User: Which surface does this minibinder cover on ribose 5-phosphate isomerase B from Myxococcota?

Target: MTDKKLSETLALGADHGGFRLKNLIKGELVARGYTVVDLGTNDEASVDYPDYGHEAAKGIVAGTFSRAILVCGTGVGMAIAANRHPGVRAVNCSDTFTARMSRSHNASNVLALGERVVGPSLAMDIVDAWLGSEPSTDPRHVRRVAKLEPS

Starting binder: VKIKDIYIPGESEATKELGALARRVAREQAAGKSSSSSSLYRRARAAIRKVAKESPEVARNVARTLGLS

Predicted structure:
């Protein structure tokens, strides 16, 4: 039986308002044995959050990594930017229930967090709930997820 | 995709070697040089094969992430 985390690459990205929480999450995921790709940023220098949202989305579309966790001040902008890309399903979550359900019902592949919204312990609970849930194979959910792509 | 860094799980010499090579490959790919160093790519593939002996899942995952077969 293979360990799922060993077969998956996770990407992390943040703007200058979220890089501290991103780096905390990175440290926790590396310690737990995930393969982690860091997209930046890594310091206080002002950057534009859409650049990171787009890079994460492009990586998912290309198959470079399977999921991404993105952090900015609120997480809202990261989700908006990532959702510009067909096949990307980004969610901004502030609780564990929404994070878990976004995986099971909506097959989310980007989790967006706000460093100004969630503290580090809650952030890790949200990440754990999101990573620990799998998309449903129920035909209803598969069909609805497919309809998210515009015709 | 512009990868700034990549972290590979494991503490063996094989996984540490792969981690260093993987970071170099990722940086060259981000700079648009993905085919510019056949020596680097050959060494990265060899390191992947060494890691596969102890952790086949990690080896496959890294190969997929970097586009190395």
């Amino acid at each position: 039986m293979t360990d799922k985390k060993l077969s998956e690459t996770l990407a992390l990205g943040a703007d200058h308002g979220g890089f501290r929480l991103k780096n905390l999450i990175k440290g926790e995921l590396v310690a737990r044995g995930y393969t982690v790709v860091d997209l930046g940023t890594n310091d206080e220098a002002s950057v534009d959050y859409p650049d990171y949202g787009h890079e994460a989305a492009k990586g998912i579309v290309a198959g470079t990594f399977s999921r991404a966790i993105l952090v900015c001040g609120t997480g809202v902008g990261m989700a908006i930017a990532a959702n510009r890309h067909p096949g990307v399903r980004a969610v901004n979550c502030s609780d564990t229930f929404t994070a878990r359900m976004s995986r099971s019902h909506n097959a989310s592949n980007v989790l967006a967090l706000g460093e100004r919204v969630v503290g580090p312990s809650l952030a890790m609970d949200i990440v754990d709930a999101w990573l620990g849930s799998e998309p449903s194979t129920d035909p209803r959910h598969v069909r609805r997820v497919a309809k998210l792509e515009p015709s | 995709v512009k990868i700034k860094d990549i972290y590979i799980p494991g503490e063996s010499e094989a996984t540490k070697e792969l981690g260093a090579l993987a970071r170099r490959v990722a940086r060259e790919q981000a700079a648009g040089k993905s085919s510019s160093s056949s020596s680097l790519y050959r060494r990265a593939r060899a390191a992947i094969r060494k890691v596969a002996k102890e952790s086949p899942e990690v080896a496959r995952n890294v190969a997929r992430t970097l586009g190395l077969s």

Reply: It covers the target strand around Val36 to Asp38 and the neighboring loops and helices. The binder's first strand pairs with that strand, while its third helix lies near target Leu6, Glu8 and Thr64. All structures and outcomes here are computed predictions, untested by experiment.

User: What do the binder replacements p.Lys4Leu and p.Asn61His do?

Reply: Strand residue Lys4 pairs with target Asp38 and touches Leu39; helix residue Asn61 hydrogen-bonds to the target's Glu8 backbone. Predicted affinity decreases sharply. No reliable pose emerges, so the cause is unclear.

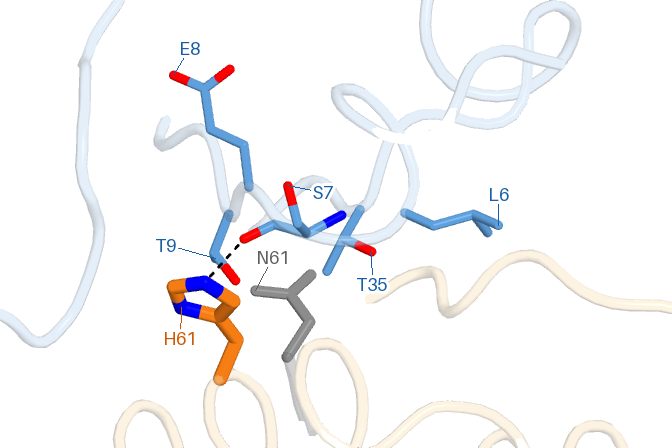
The p.Asn61His site near target Glu8 and Thr9, with the old side chain gray, the new orange and target residues blue. Each close-up shows one of several predicted models, with close polar atoms joined by dashes; the text counts only contacts that most of the models share.

User: And p.Tyr7Phe with p.Arg64Ser?

Reply: Strand residue Tyr7 rests against target Lys26 and Val30; helix residue Arg64 only grazes the target. The pair is predicted to be harmless, but is not kept. Phenylalanine preserves the packing, suggesting the hydroxyl is dispensable.

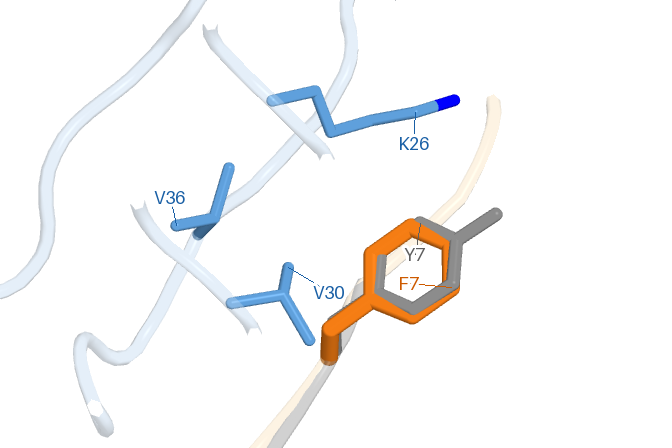
Replacement p.Tyr7Phe beside target Lys26, Val30 and Val36.

User: What about p.Thr65Val?

Reply: Thr65, in the third helix, hydrogen-bonds to target Thr9 and the Thr64 backbone. Predicted affinity increases, making this candidate the running best. Valine, similarly shaped but nonpolar, packs against target Val37 and Thr64. That hydrophobic contact apparently outweighs the lost hydrogen bonds, including binder Asn61's to target Glu8.

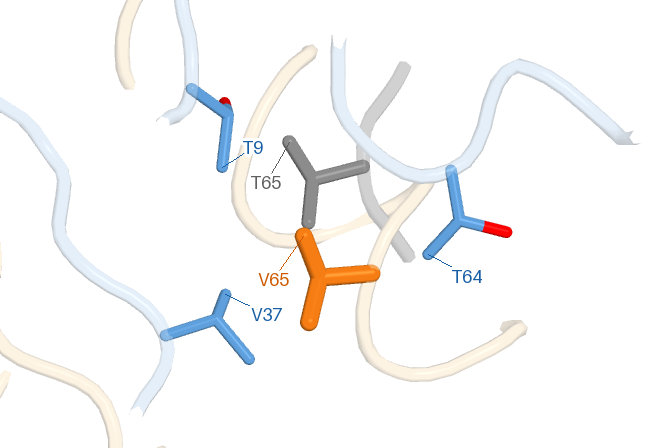
Replacement p.Thr65Val among target Thr9, Val37 and Thr64.

User: How do p.Tyr7Glu and p.Asn61Pro fare?

Reply: Tyr7 lies on target Lys26 and Val30; Asn61 now bonds to the target's Leu6 backbone. The calculation strongly disfavors this candidate. Glutamate keeps the contacts but puts charge beside a nonpolar patch, while proline loses the bond and may distort the helix.

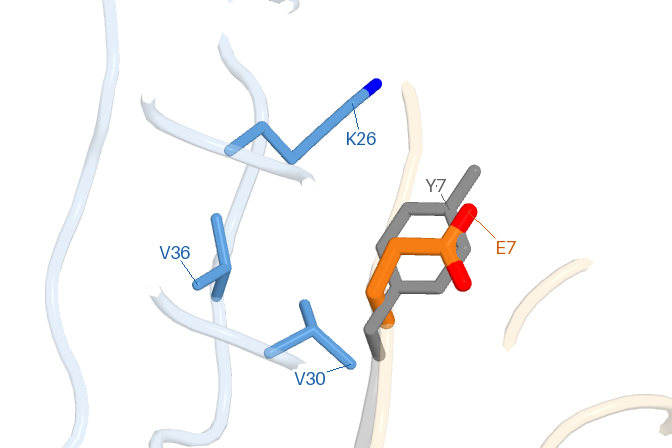
Replacement p.Tyr7Glu beside target Lys26, Val30 and Val36.

User: And p.Asp5Arg with p.Tyr7Val?

Reply: Asp5 and Tyr7 pair through their backbones with target Asp38 and Val36, respectively. Predicted affinity is much lower. Both pairings survive, but valine misses target Lys26, and binder Lys4 loses its pairing, suggesting a loosened strand.

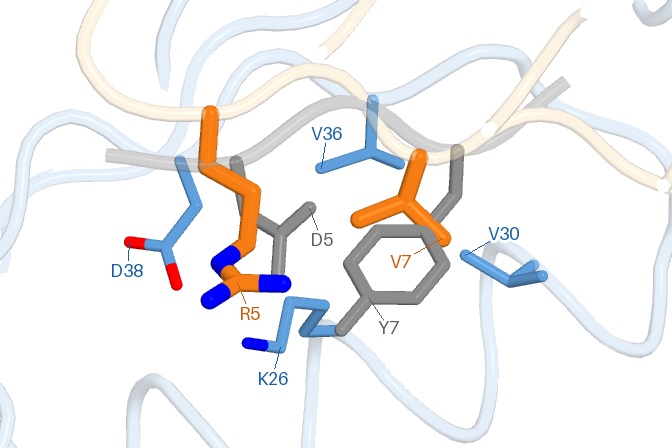
Replacements p.Asp5Arg and p.Tyr7Val with target Lys26, Val30, Val36 and Asp38.

User: What of p.Ile6Val and p.Pro9Ala?

Reply: Ile6 touches target Val37; Pro9, in the following loop, touches target Gly33 and Thr35. This candidate comes out behind in the prediction. The shorter valine loses its packing, and alanine, despite bonding to target Thr35, probably leaves the loop more flexible.

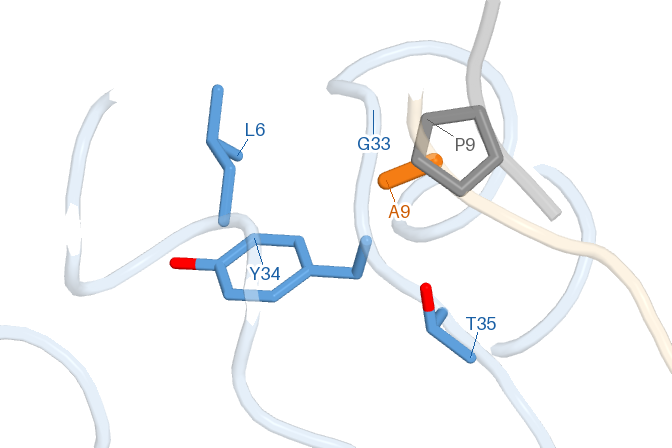
Replacement p.Pro9Ala near target Gly33, Tyr34 and Thr35.

User: And p.Val1Ala with p.Asp5Lys?

Reply: Val1 nestles against target Asp51, Tyr52 and Glu55; Asp5 pairs with target Asp38. Predicted affinity decreases. Lysine keeps that pairing, but alanine scarcely reaches the target and binder Ile3 and Lys4 lose contacts, as though the terminus has lost an anchor.

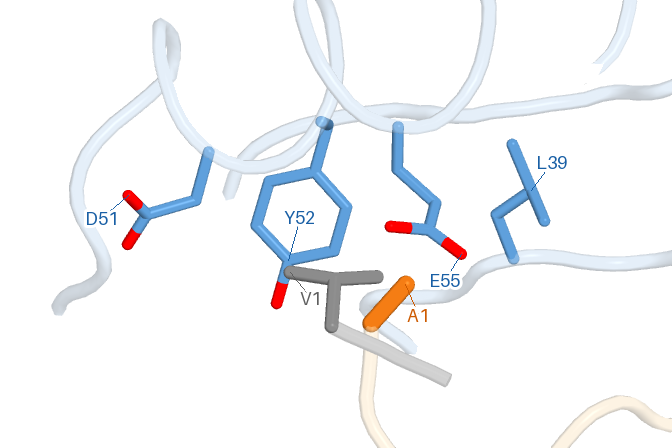
Replacement p.Val1Ala near target Asp51, Tyr52 and Glu55.

User: What happens with p.Tyr7Glu and p.Val58Leu?

Reply: Tyr7 covers target Lys26 and Val30; helix residue Val58 brushes target Leu6. The pair is predicted to be very harmful. No dependable pose results, though losing the ring is a plausible cause.

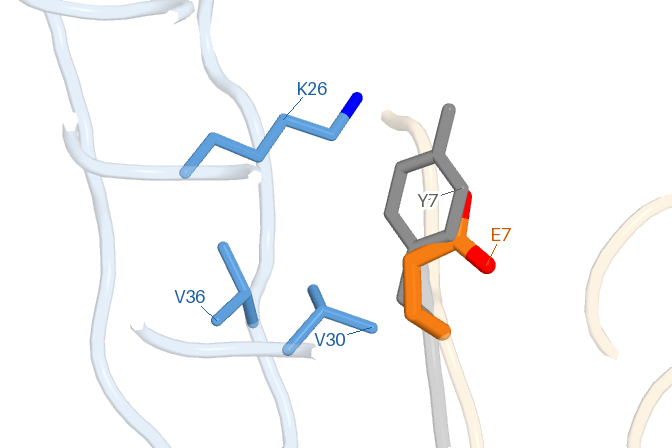
The p.Tyr7Glu site with target Lys26, Val30 and Val36.

User: And p.Ile8Val with p.Arg23Lys?

Reply: Loop residue Ile8 skims target Thr35; Arg23, in the first helix, makes no lasting contact. Predicted affinity is higher, and both join the running best. Neither new residue holds the target, but binder Tyr7 gains packing against target Val36, and binder Asn61 against target Thr35, while some other packing goes. The benefit may be indirect.

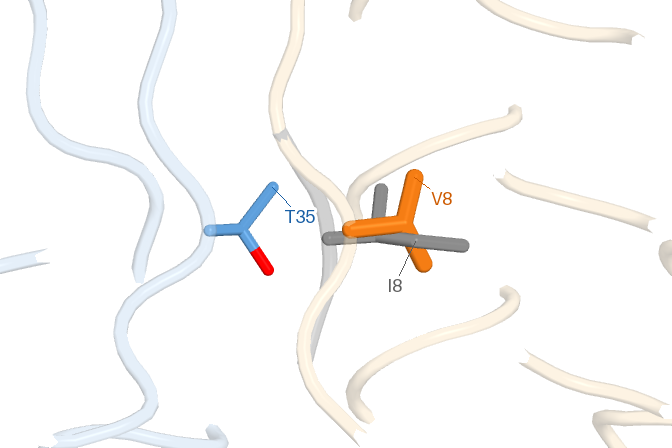
Replacement p.Ile8Val near target Thr35.

User: How about p.Tyr7Phe with p.Arg64Glu?

Reply: Tyr7 now also hydrogen-bonds to target Lys26; Arg64 leans on target Gly63 and Thr64. Predicted affinity is about level, so the running best stands. The ring stays packed while glutamate makes little contact, suggesting neither that bond nor the arginine is essential.

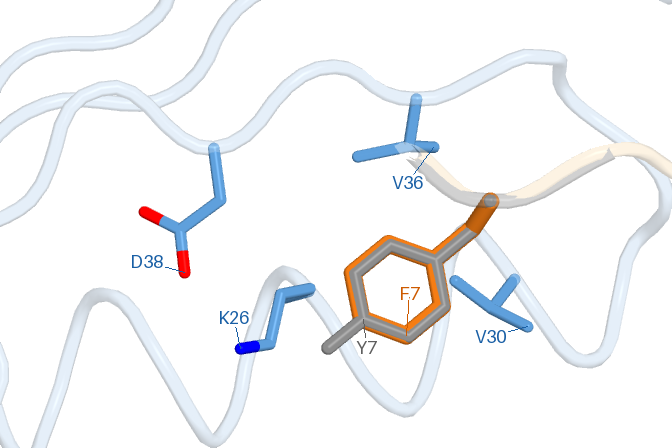
Replacement p.Tyr7Phe with target Lys26, Val30 and Val36.

User: And p.Ala20Arg?

Reply: Ala20, in the first helix, has no stable target contact. The replacement is predicted to be harmless and is not carried forward. Arginine finds no partner either, which probably explains it.

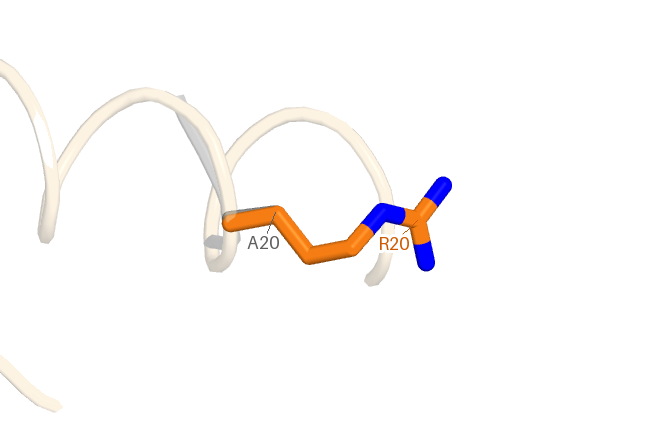
Replacement p.Ala20Arg, with no target residue close enough to draw.

User: What does p.Pro9Ser do?

Reply: Pro9 sits against target Gly33, Tyr34 and Thr35. Predicted affinity decreases steeply. Serine adds hydrogen bonds to target Leu6, Gly33 and Thr35, yet binder Glu57 and Asn61 lose their hold on target Leu6. Proline's rigid shape seems worth more than the new bonds.

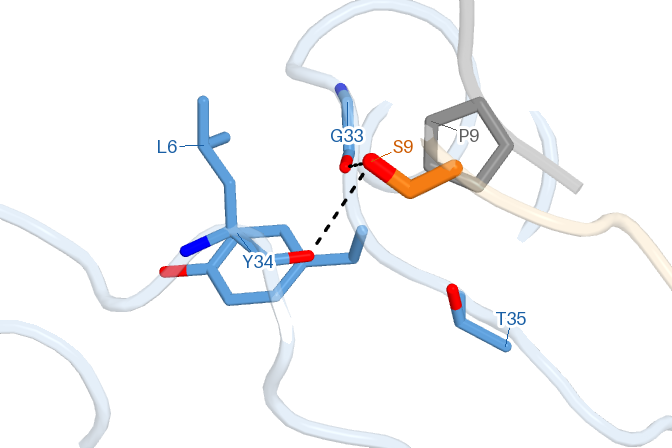
Replacement p.Pro9Ser among target Leu6, Gly33, Tyr34 and Thr35.

User: And p.Val1Glu with p.Ile3Glu?

Reply: Val1 contacts target Asp51, Tyr52 and Glu55; Ile3 contacts target Val37. The calculation disfavors the pair. That packing disappears, along with binder Lys4's strand pairing. The acidic target surface may repel the glutamates.

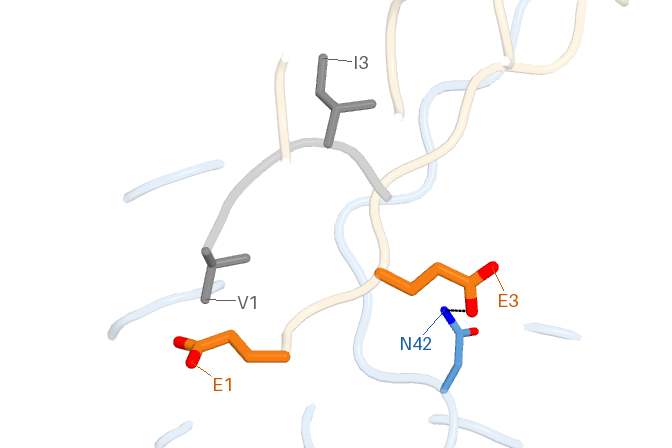
Replacements p.Val1Glu and p.Ile3Glu near target Asn42, with the old binder laid onto the new pose.

User: What about p.Lys2Pro and p.Ala26Val?

Reply: Binder Lys2 grazes target Leu39; binder Ala26, in the first helix, has no steady partner. This candidate comes out ahead in the prediction and becomes the running best. Neither new residue adds contacts, but binder Lys4 gains a bond to the target's Leu39 backbone. Proline may steady the terminus, though the two effects cannot be separated.

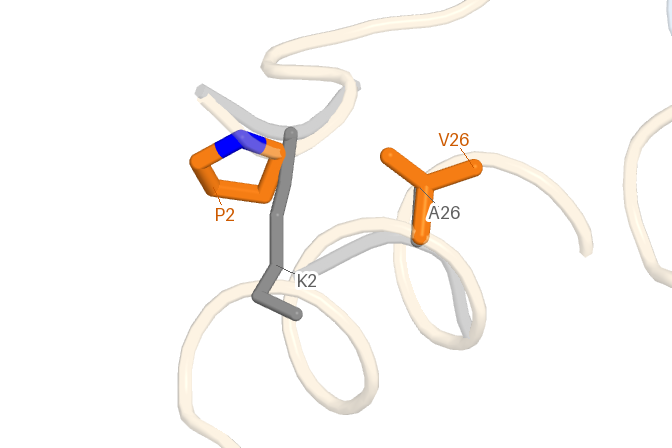
Replacements p.Lys2Pro and p.Ala26Val, with no target residue close enough to draw.

User: And p.Asp5Glu?

Reply: Asp5 pairs with target Asp38. Predicted affinity hardly moves, and aspartate stays. Glutamate makes the same backbone bond, so its extra length seems unimportant.

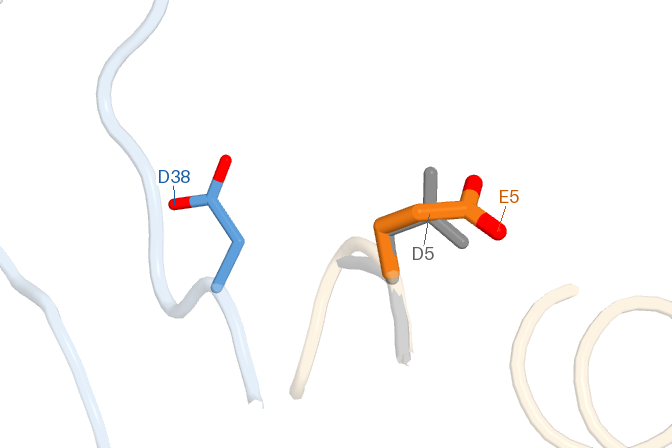
Replacement p.Asp5Glu opposite target Asp38.

User: How do p.Lys4Met and p.Tyr7Phe compare?

Reply: Lys4 bonds to target Asp38 and Leu39, and Tyr7 to target Lys26 and Val36. The prediction is roughly a tie, leaving the running best unchanged. Methionine shifts toward target Gly40 and Asn42; the preserved strand pairing and ring packing probably suffice.

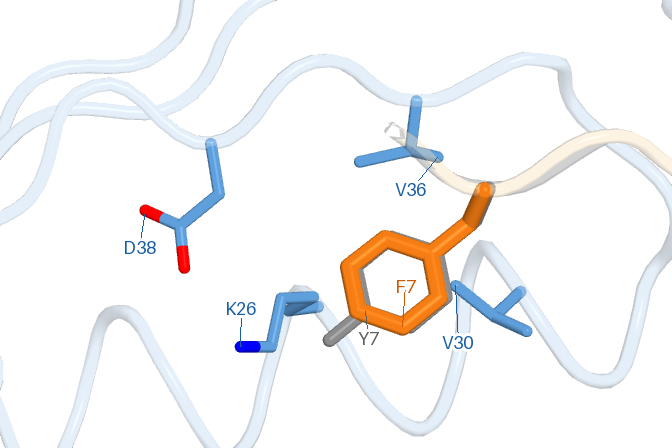
Replacement p.Tyr7Phe near target Lys26, Val30 and Val36.

User: And p.Glu57Arg with p.Asn61Tyr?

Reply: Glu57 touches target Leu6; Asn61 bonds to the target's Leu6 and Glu8 backbones. Predicted affinity is lower. Arginine moves to target Ser7, and the new tyrosine makes only glancing contact, perhaps being too bulky for asparagine's niche.

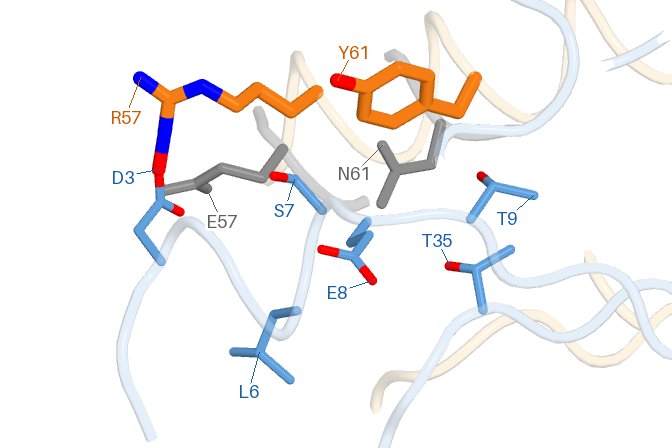
Replacements p.Glu57Arg and p.Asn61Tyr near target Leu6, Ser7 and Glu8.

User: What of p.Tyr7Phe with p.Glu57Tyr?

Reply: Tyr7 covers target Lys26, Val30 and Val36; Glu57 meets target Leu6. Predicted affinity is essentially unchanged, and neither is kept. Both retain that packing, and Tyr57 also reaches target Ser7, so position 57 apparently needs no negative charge.

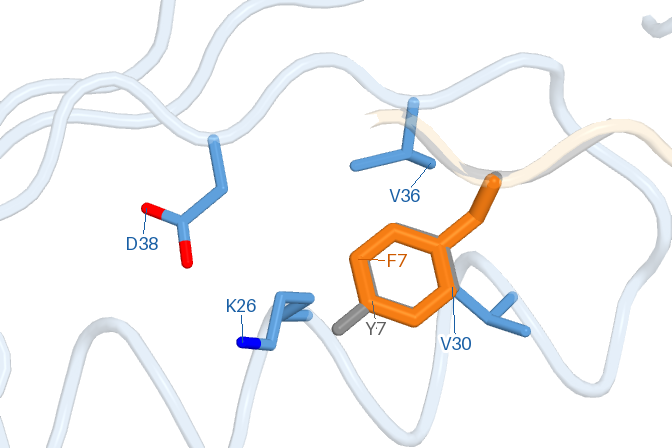
Replacement p.Tyr7Phe against target Lys26, Val30 and Val36.

User: And p.Val1His with p.Pro9Tyr?

Reply: Val1 rests on target Asp51, Tyr52 and Glu55, and Pro9 on target Gly33 to Thr35. This candidate comes out far behind in the prediction. Histidine loses target Asp51, while tyrosine leaves target Tyr34 and reaches Leu6. Losing proline's rigidity may again contribute.

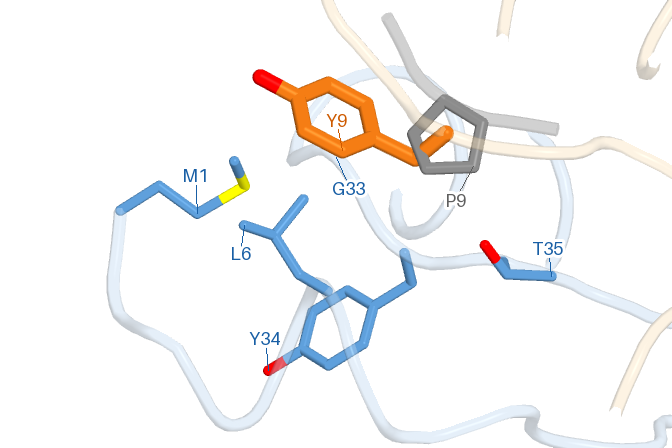
Replacement p.Pro9Tyr near target Leu6, Gly33, Tyr34 and Thr35.

User: Which design is best overall?

Reply: The one carrying p.Lys2Pro, p.Ile8Val, p.Arg23Lys, p.Ala26Val and p.Thr65Val, whose predicted affinity is far higher than the starting binder's. Its interface is modelled with confidence.

Final binder: VPIKDIYVPGESEATKELGALAKRVVREQAAGKSSSSSSLYRRARAAIRKVAKESPEVARNVARVLGLS

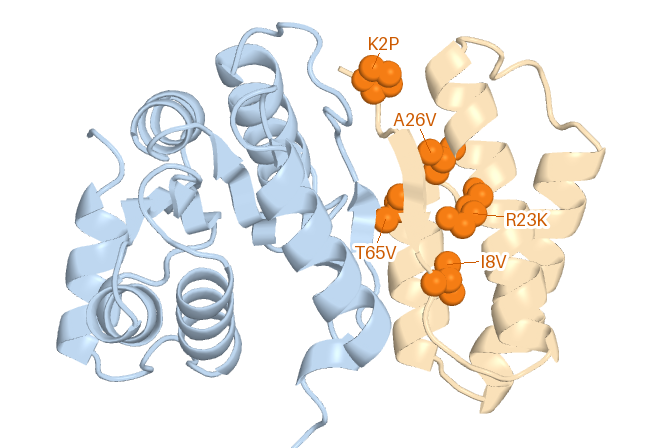
The final complex, with the target pale blue, the binder pale orange and side chains that differ from the start as orange spheres.

User: What does this target want from a binder?

Reply: The predictions favor a strand whose positions 4, 5 and 7 pair with the backbone of target Asp38 and Val36. They favor an aromatic ring at binder position 7 over target Lys26 and Val30, proline at 9, and nonpolar side chains at 1 and 3. In the binder's third helix, they favor valine at 65 against target Val37 and asparagine at 61 bonding to the target backbone. Of these preferences, only those at 9 and 65 rest on single replacements.

Candidates are disfavored when they remove the ring at 7 or the proline at 9, acidify positions 1 and 3, put positive charge at 5, or put a bulky residue or proline at 61. Here, nonpolar fit and a well-held backbone appear to count for more than added hydrogen bonds.